# Mutating a nanobody against ribosomal protein uL24

The nanobody (VHH) covered a patch of strands and neighbouring loops on bacterial uL24, a protein of the large ribosomal subunit. This surface mixed charged and polar side chains with glycines that left the backbone accessible.

Target sequence: MTKLKIKSGDTVRVIAGDHKGQEGKVQKVLIEKNKAIVEGVNMISKHEKPSASNPQGGIKEKEAPIHISNLSLIDKNGDTTRVGYKEEDGKKVRFSKKSNEVI

Starting nanobody: QVQLVESGGGLVQPGGSLRLSCAASGSTSNIATMGWYRQAPGEQRESVASMNIRGRADYADSVKGRFTISRDNAKNTVALQMNSLKPEDTAVYYCHAILWRNDYGSVYWGQGTQVTVSS

All structures were predicted, and the binding outcomes were computed from their interfaces rather than measured. Numbering is sequential along each chain and follows no antibody scheme. Mutations were always in the nanobody, and each candidate was built on and compared with the baseline, the best design up to that point.

## Candidate 1

N52->M, R54->Q, I98->T and G105->L were predicted to diminish binding sharply. In the baseline, CDR2's N52 hydrogen-bonded to target D79 and R54 formed a salt bridge with it. Methionine and glutamine could not reproduce that pair of interactions, but with no reliable pose, the cause remained uncertain.

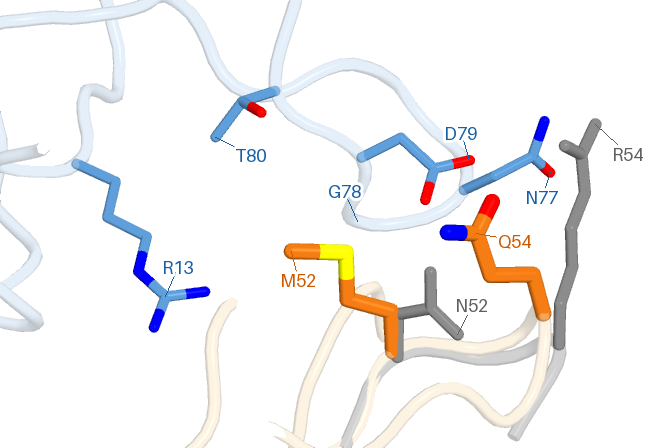
N52->M and R54->Q are overlaid on the baseline pose near target N77, G78 and D79, with old side chains gray, new ones orange and target residues blue. These views use one predicted model apiece and draw its polar contacts as dashes; the discussion ignores those that don't recur across predictions.

## Candidate 2

With A32->T, R54->D, D58->N and I98->T, the nanobody was expected to be a much weaker binder. It could not be placed confidently. Plausibly, aspartate at 54 repelled target D79, while threonine offered less hydrophobic surface where CDR3's I98 had rested on target T11 and E23.

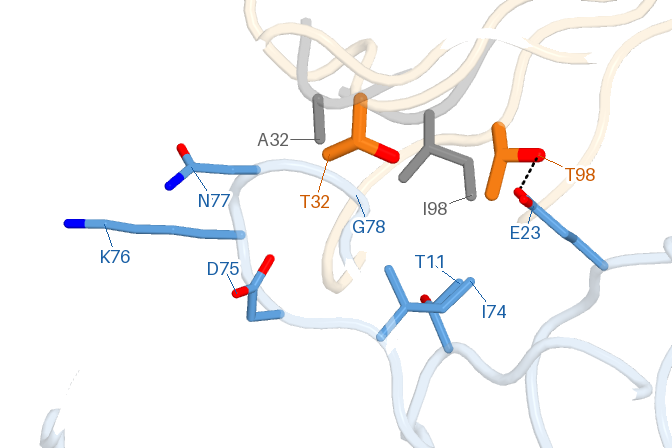
I98->T and A32->T are shown with target T11, E23 and I74 through G78.

## Candidate 3

I53->K, in CDR2, was predicted to boost binding and became the baseline. Both residues lay against target N77 and made a backbone-to-backbone hydrogen bond with it, so the contacts did not explain the gain. Lysine may simply have suited this polar loop better.

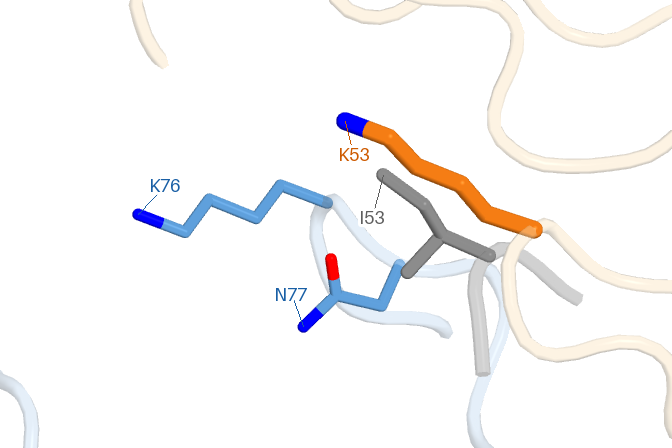
I53->K is shown beside target K76 and N77.

## Candidate 4

T33->I, W100->F, Y104->I and V107->H gave what was expected to be a stronger binder, and all were carried forward. In CDR1, position 33 exchanged a hydrogen bond to target E23 for packing against target I74, a natural partner for isoleucine. F100 kept tryptophan's contacts and also reached target T11, while I104 made no lasting contact. H107 hydrogen-bonded to target T11 and lay against E23 and G24, where valine had only grazed the surface.

Nanobody Y37 and H96 gained hydrogen bonds to target E23, although K53 lost its backbone bond to target N77, and G105 its bond to target T11. No single mutation could be credited.

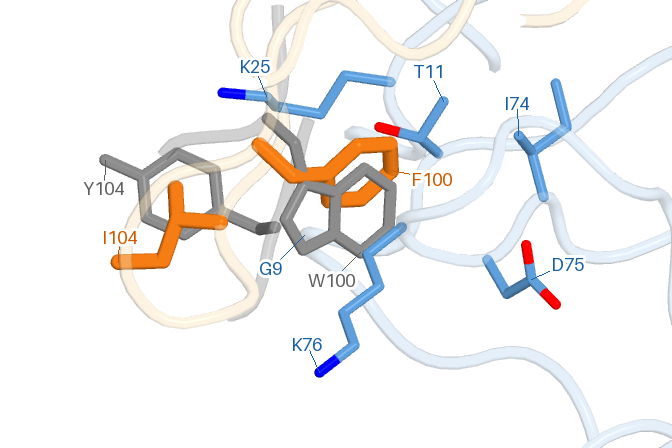
W100->F and Y104->I are shown with target G9, T11, K25 and I74 through K76.

## Candidate 5

The combination N30->V, N52->Y, F100->N and G105->S was predicted to diminish binding greatly. No dependable pose emerged. Losing the N52 hydrogen bond to target D79, or the F100 ring against target T11 and I74 through K76, could have been responsible.

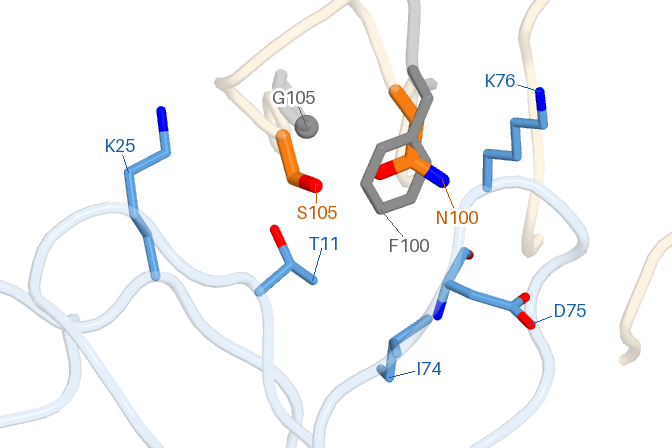
F100->N and G105->S are overlaid on the baseline pose near target T11, K25 and I74 through K76.

## Candidate 6

L99->I and G105->S, both in CDR3, were predicted to boost binding, and the pair joined the baseline. Serine kept glycine's backbone hydrogen bond to target K25 and added a bond to target T11, although F100 slipped off target T11 and I74. Neither residue at 99 made lasting contact, so the serine hydroxyl was the likelier contributor, though it was not tested alone.

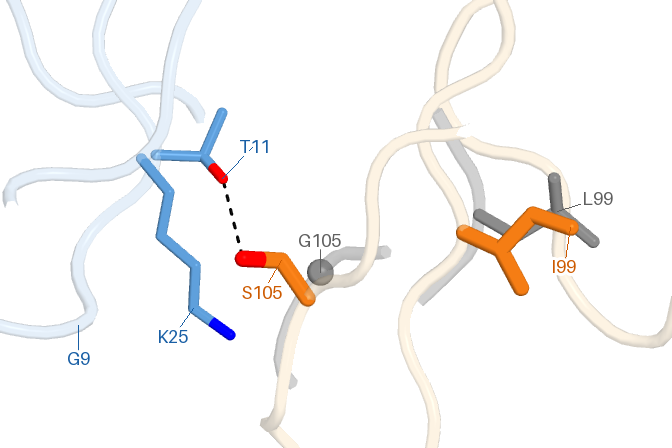
G105->S and L99->I are shown with target G9, T11 and K25.

## Candidate 7

A much weaker binder was expected from R56->H and H107->Y. Histidine at 56 removed a positive charge near target K98 but made no lasting contact. Tyrosine hydrogen-bonded to the backbone of target G24 and K25, yet gave up the bond to target T11, and nanobody H96 stopped packing on target E23. Those losses may have outweighed the new bonds.

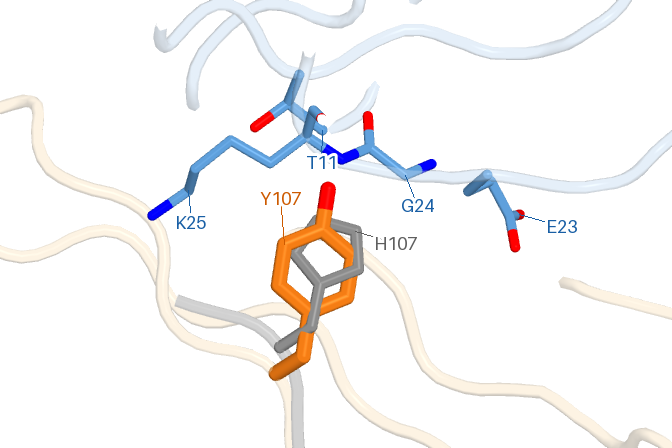
H107->Y is shown with target T11, E23, G24 and K25.

## Candidate 8

Predicted binding diminished steeply with N30->H, S50->D, D58->E and S105->T. The model found no convincing pose. Aspartate at 50 would have brought negative charge near target E23, and even conservative changes might have disturbed the baseline's D58 salt bridge to target R13 or its S105 bond to target T11.

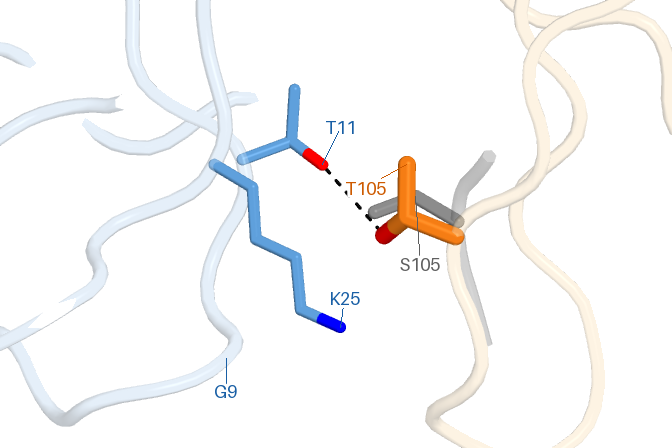
S105->T is shown with target G9, T11 and K25.

## Candidate 9

H107->W alone was expected to make the nanobody a far weaker binder. Tryptophan still lay against target E23 and G24 but lacked the hydrogen bond to T11, and nanobody H96 again lost its packing on target E23. New hydrogen bonds from nanobody K53 and R56 to target N77 and T80, respectively, did not compensate. Together with candidate 7, this suggested that the site needed histidine's compact polar ring.

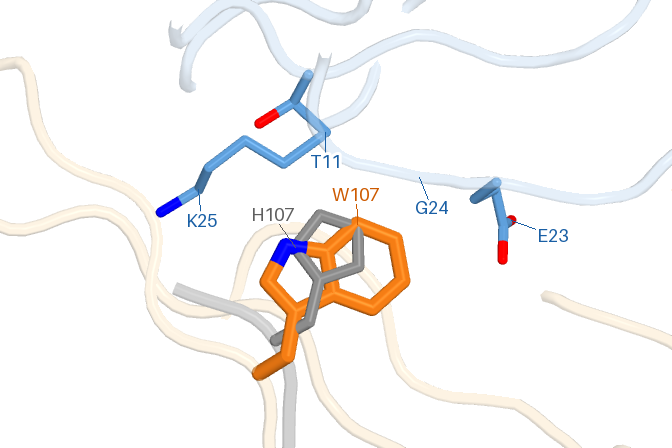
H107->W is shown with target T11, E23, G24 and K25.

## Candidate 10

R54->Y, D58->Y, I98->Q and F100->Y were predicted to diminish binding severely. The tyrosines at 54 and 58 removed the charges that had paired with target D79 and R13, and glutamine made position 98 polar. Without a trustworthy pose, these effects could only be inferred.

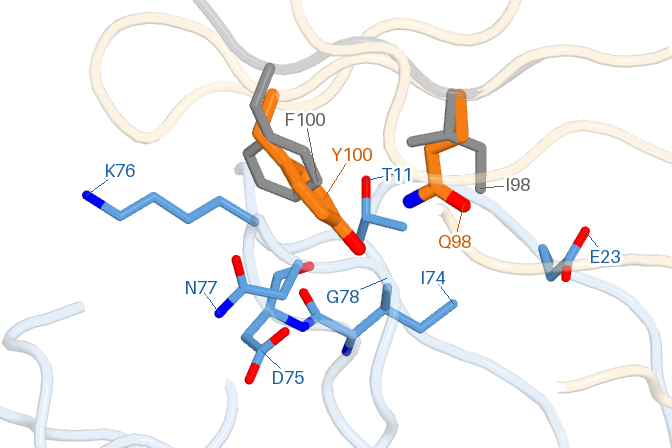
F100->Y and I98->Q are overlaid on the baseline pose near target T11, E23 and I74 through G78.

## Candidate 11

Carrying I33->V, S50->I, R56->P and F100->Y, this candidate was expected to be a much weaker binder. Its placement was too uncertain to read contacts from. Valine might have fallen short of target I74, or proline might have distorted CDR2.

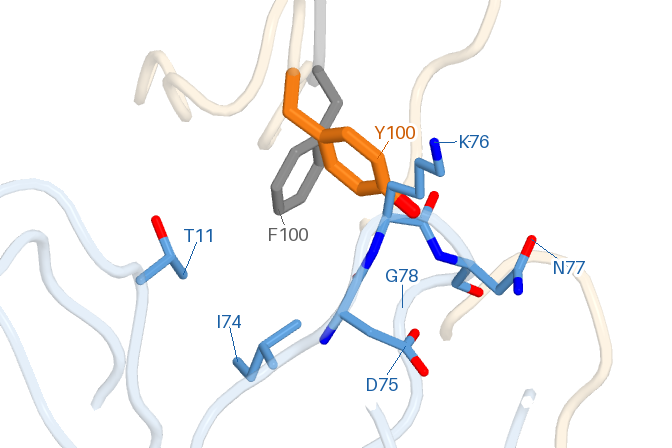
F100->Y is overlaid on the baseline pose near target T11 and I74 through G78.

## Candidate 12

R54->D with S105->M was predicted to diminish binding. Aspartate hydrogen-bonded to target N77 but put a like charge beside D79, whose salt bridge passed to nanobody R56. Methionine traded serine's hydrogen bonds for packing on target T11 and I74 through K76, while F100 lost contact with target D75. These substitute contacts apparently did not cover the losses.

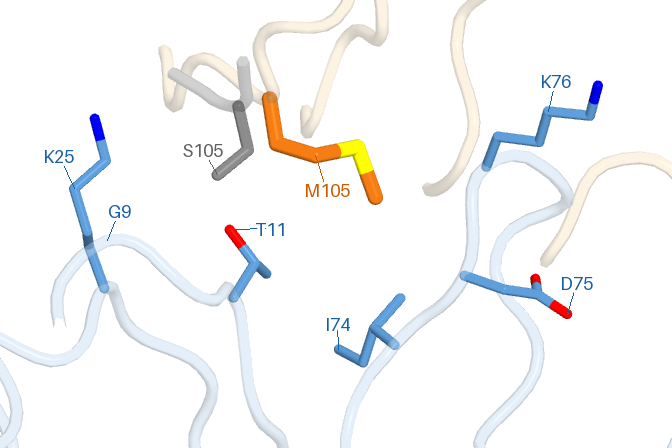
S105->M is shown with target G9, T11, K25 and I74 through K76.

## Candidate 13

The nanobody with K53->L, I98->V, F100->W and D103->Y was expected to be a weaker binder. Leucine restored the backbone bond to target N77, and tryptophan reached target T11 and I74. However, the shorter valine left target E23 and only brushed T11, and tyrosine abandoned the D103 salt bridge to target K76. Nanobody H96 also lost its hold on target E23, which may have added to the cost.

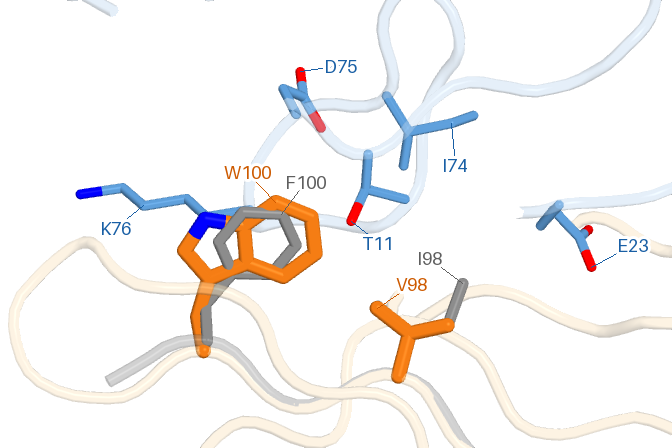
F100->W and I98->V are shown with target T11, E23 and I74 through K76.

## Candidate 14

Together, S50->I, R56->T, D58->R and S105->A were predicted to diminish binding greatly. I50 only grazed the target, and T56 made no lasting contact. Arginine at 58 turned the salt bridge with target R13 into a meeting of like charges, a probable penalty. Alanine kept the backbone bond to target K25 but had no hydroxyl for T11, and nanobody Y37 and H96 lost hydrogen bonds to target E23.

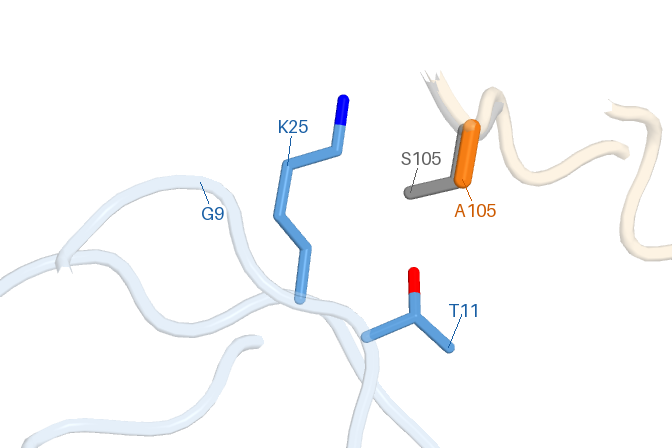
S105->A is shown with target G9, T11 and K25.

## Candidate 15

I33->R, K53->I, D58->Y and F100->W produced what was expected to be a far weaker binder. R33 formed a salt bridge with target E23 but approached the positive R13 and gave up packing on I74. Nanobody H96 and H107 lost their contacts with target E23, perhaps displaced by the arginine. Y58 rested on target G21 instead of pairing with R13, while positions 53 and 100 kept their contacts.

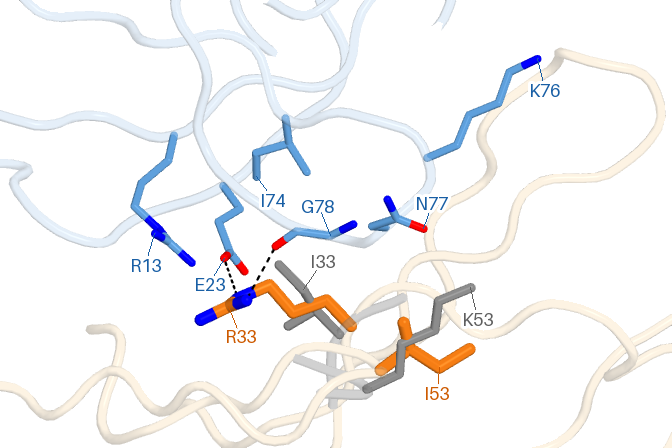
I33->R and K53->I are shown with target R13, E23, I74, K76, N77 and G78.

## Candidate 16

D58->G and F100->L were predicted to diminish binding sharply. No credible pose was obtained. Glycine could not form the salt bridge to target R13, and leucine lacked the flat ring that had lain against target D75 and K76, so either could have mattered.

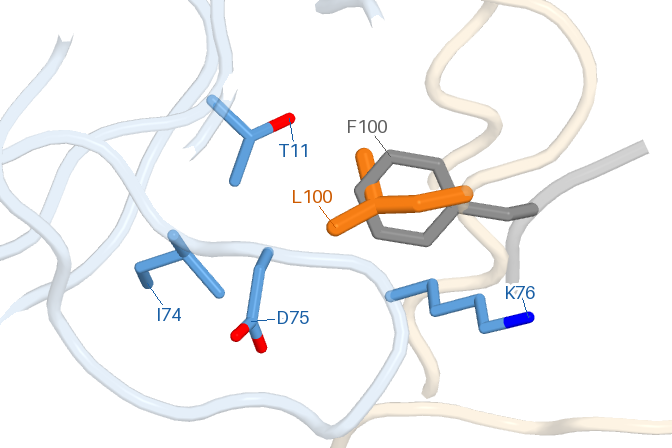
F100->L is shown with target T11 and I74 through K76.

## The final design

Candidate 6 was the best overall, carrying T33->I, I53->K, L99->I, W100->F, Y104->I, G105->S and V107->H. It was expected to be a much stronger binder than the starting nanobody, although confidence in its modelled interface was only moderate.

Final sequence: QVQLVESGGGLVQPGGSLRLSCAASGSTSNIAIMGWYRQAPGEQRESVASMNKRGRADYADSVKGRFTISRDNAKNTVALQMNSLKPEDTAVYYCHAIIFRNDISSHYWGQGTQVTVSS

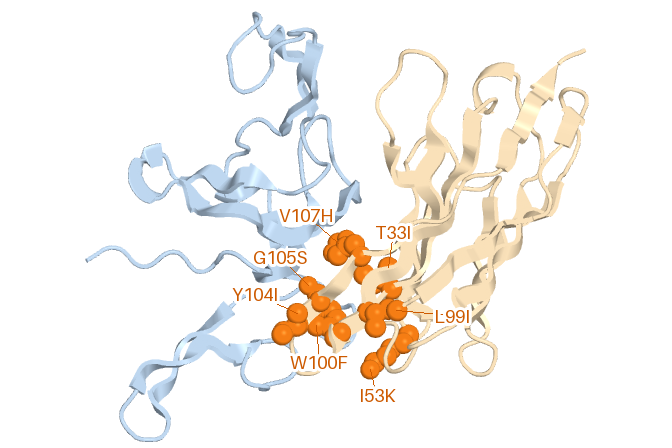
The final complex is shown with the target pale blue, the nanobody pale orange and side chains that differ from the start as orange spheres.

## What the predictions favored

On the target's strands, the predictions favored compact hydrogen-bonding side chains around T11 and E23, supplied by nanobody H96, S105 and H107, with I98 packed alongside. Framework Y37, R45 and S47 held the target stretch from G21 to E23.

Along target I74 to D79, they favored hydrophobic packing from nanobody I33 and F100, a hydrogen bond from N52, and lysine over isoleucine at 53. Charges were best kept complementary, with nanobody R54 facing target D79, D58 facing target R13, and D103 facing target K76.

The changes to avoid were larger rings at 107, charge reversals at 54 or 58, and combinations that pulled nanobody H96 off target E23. Only I53->K and H107->W were tested alone, so the other preferences remained inferences.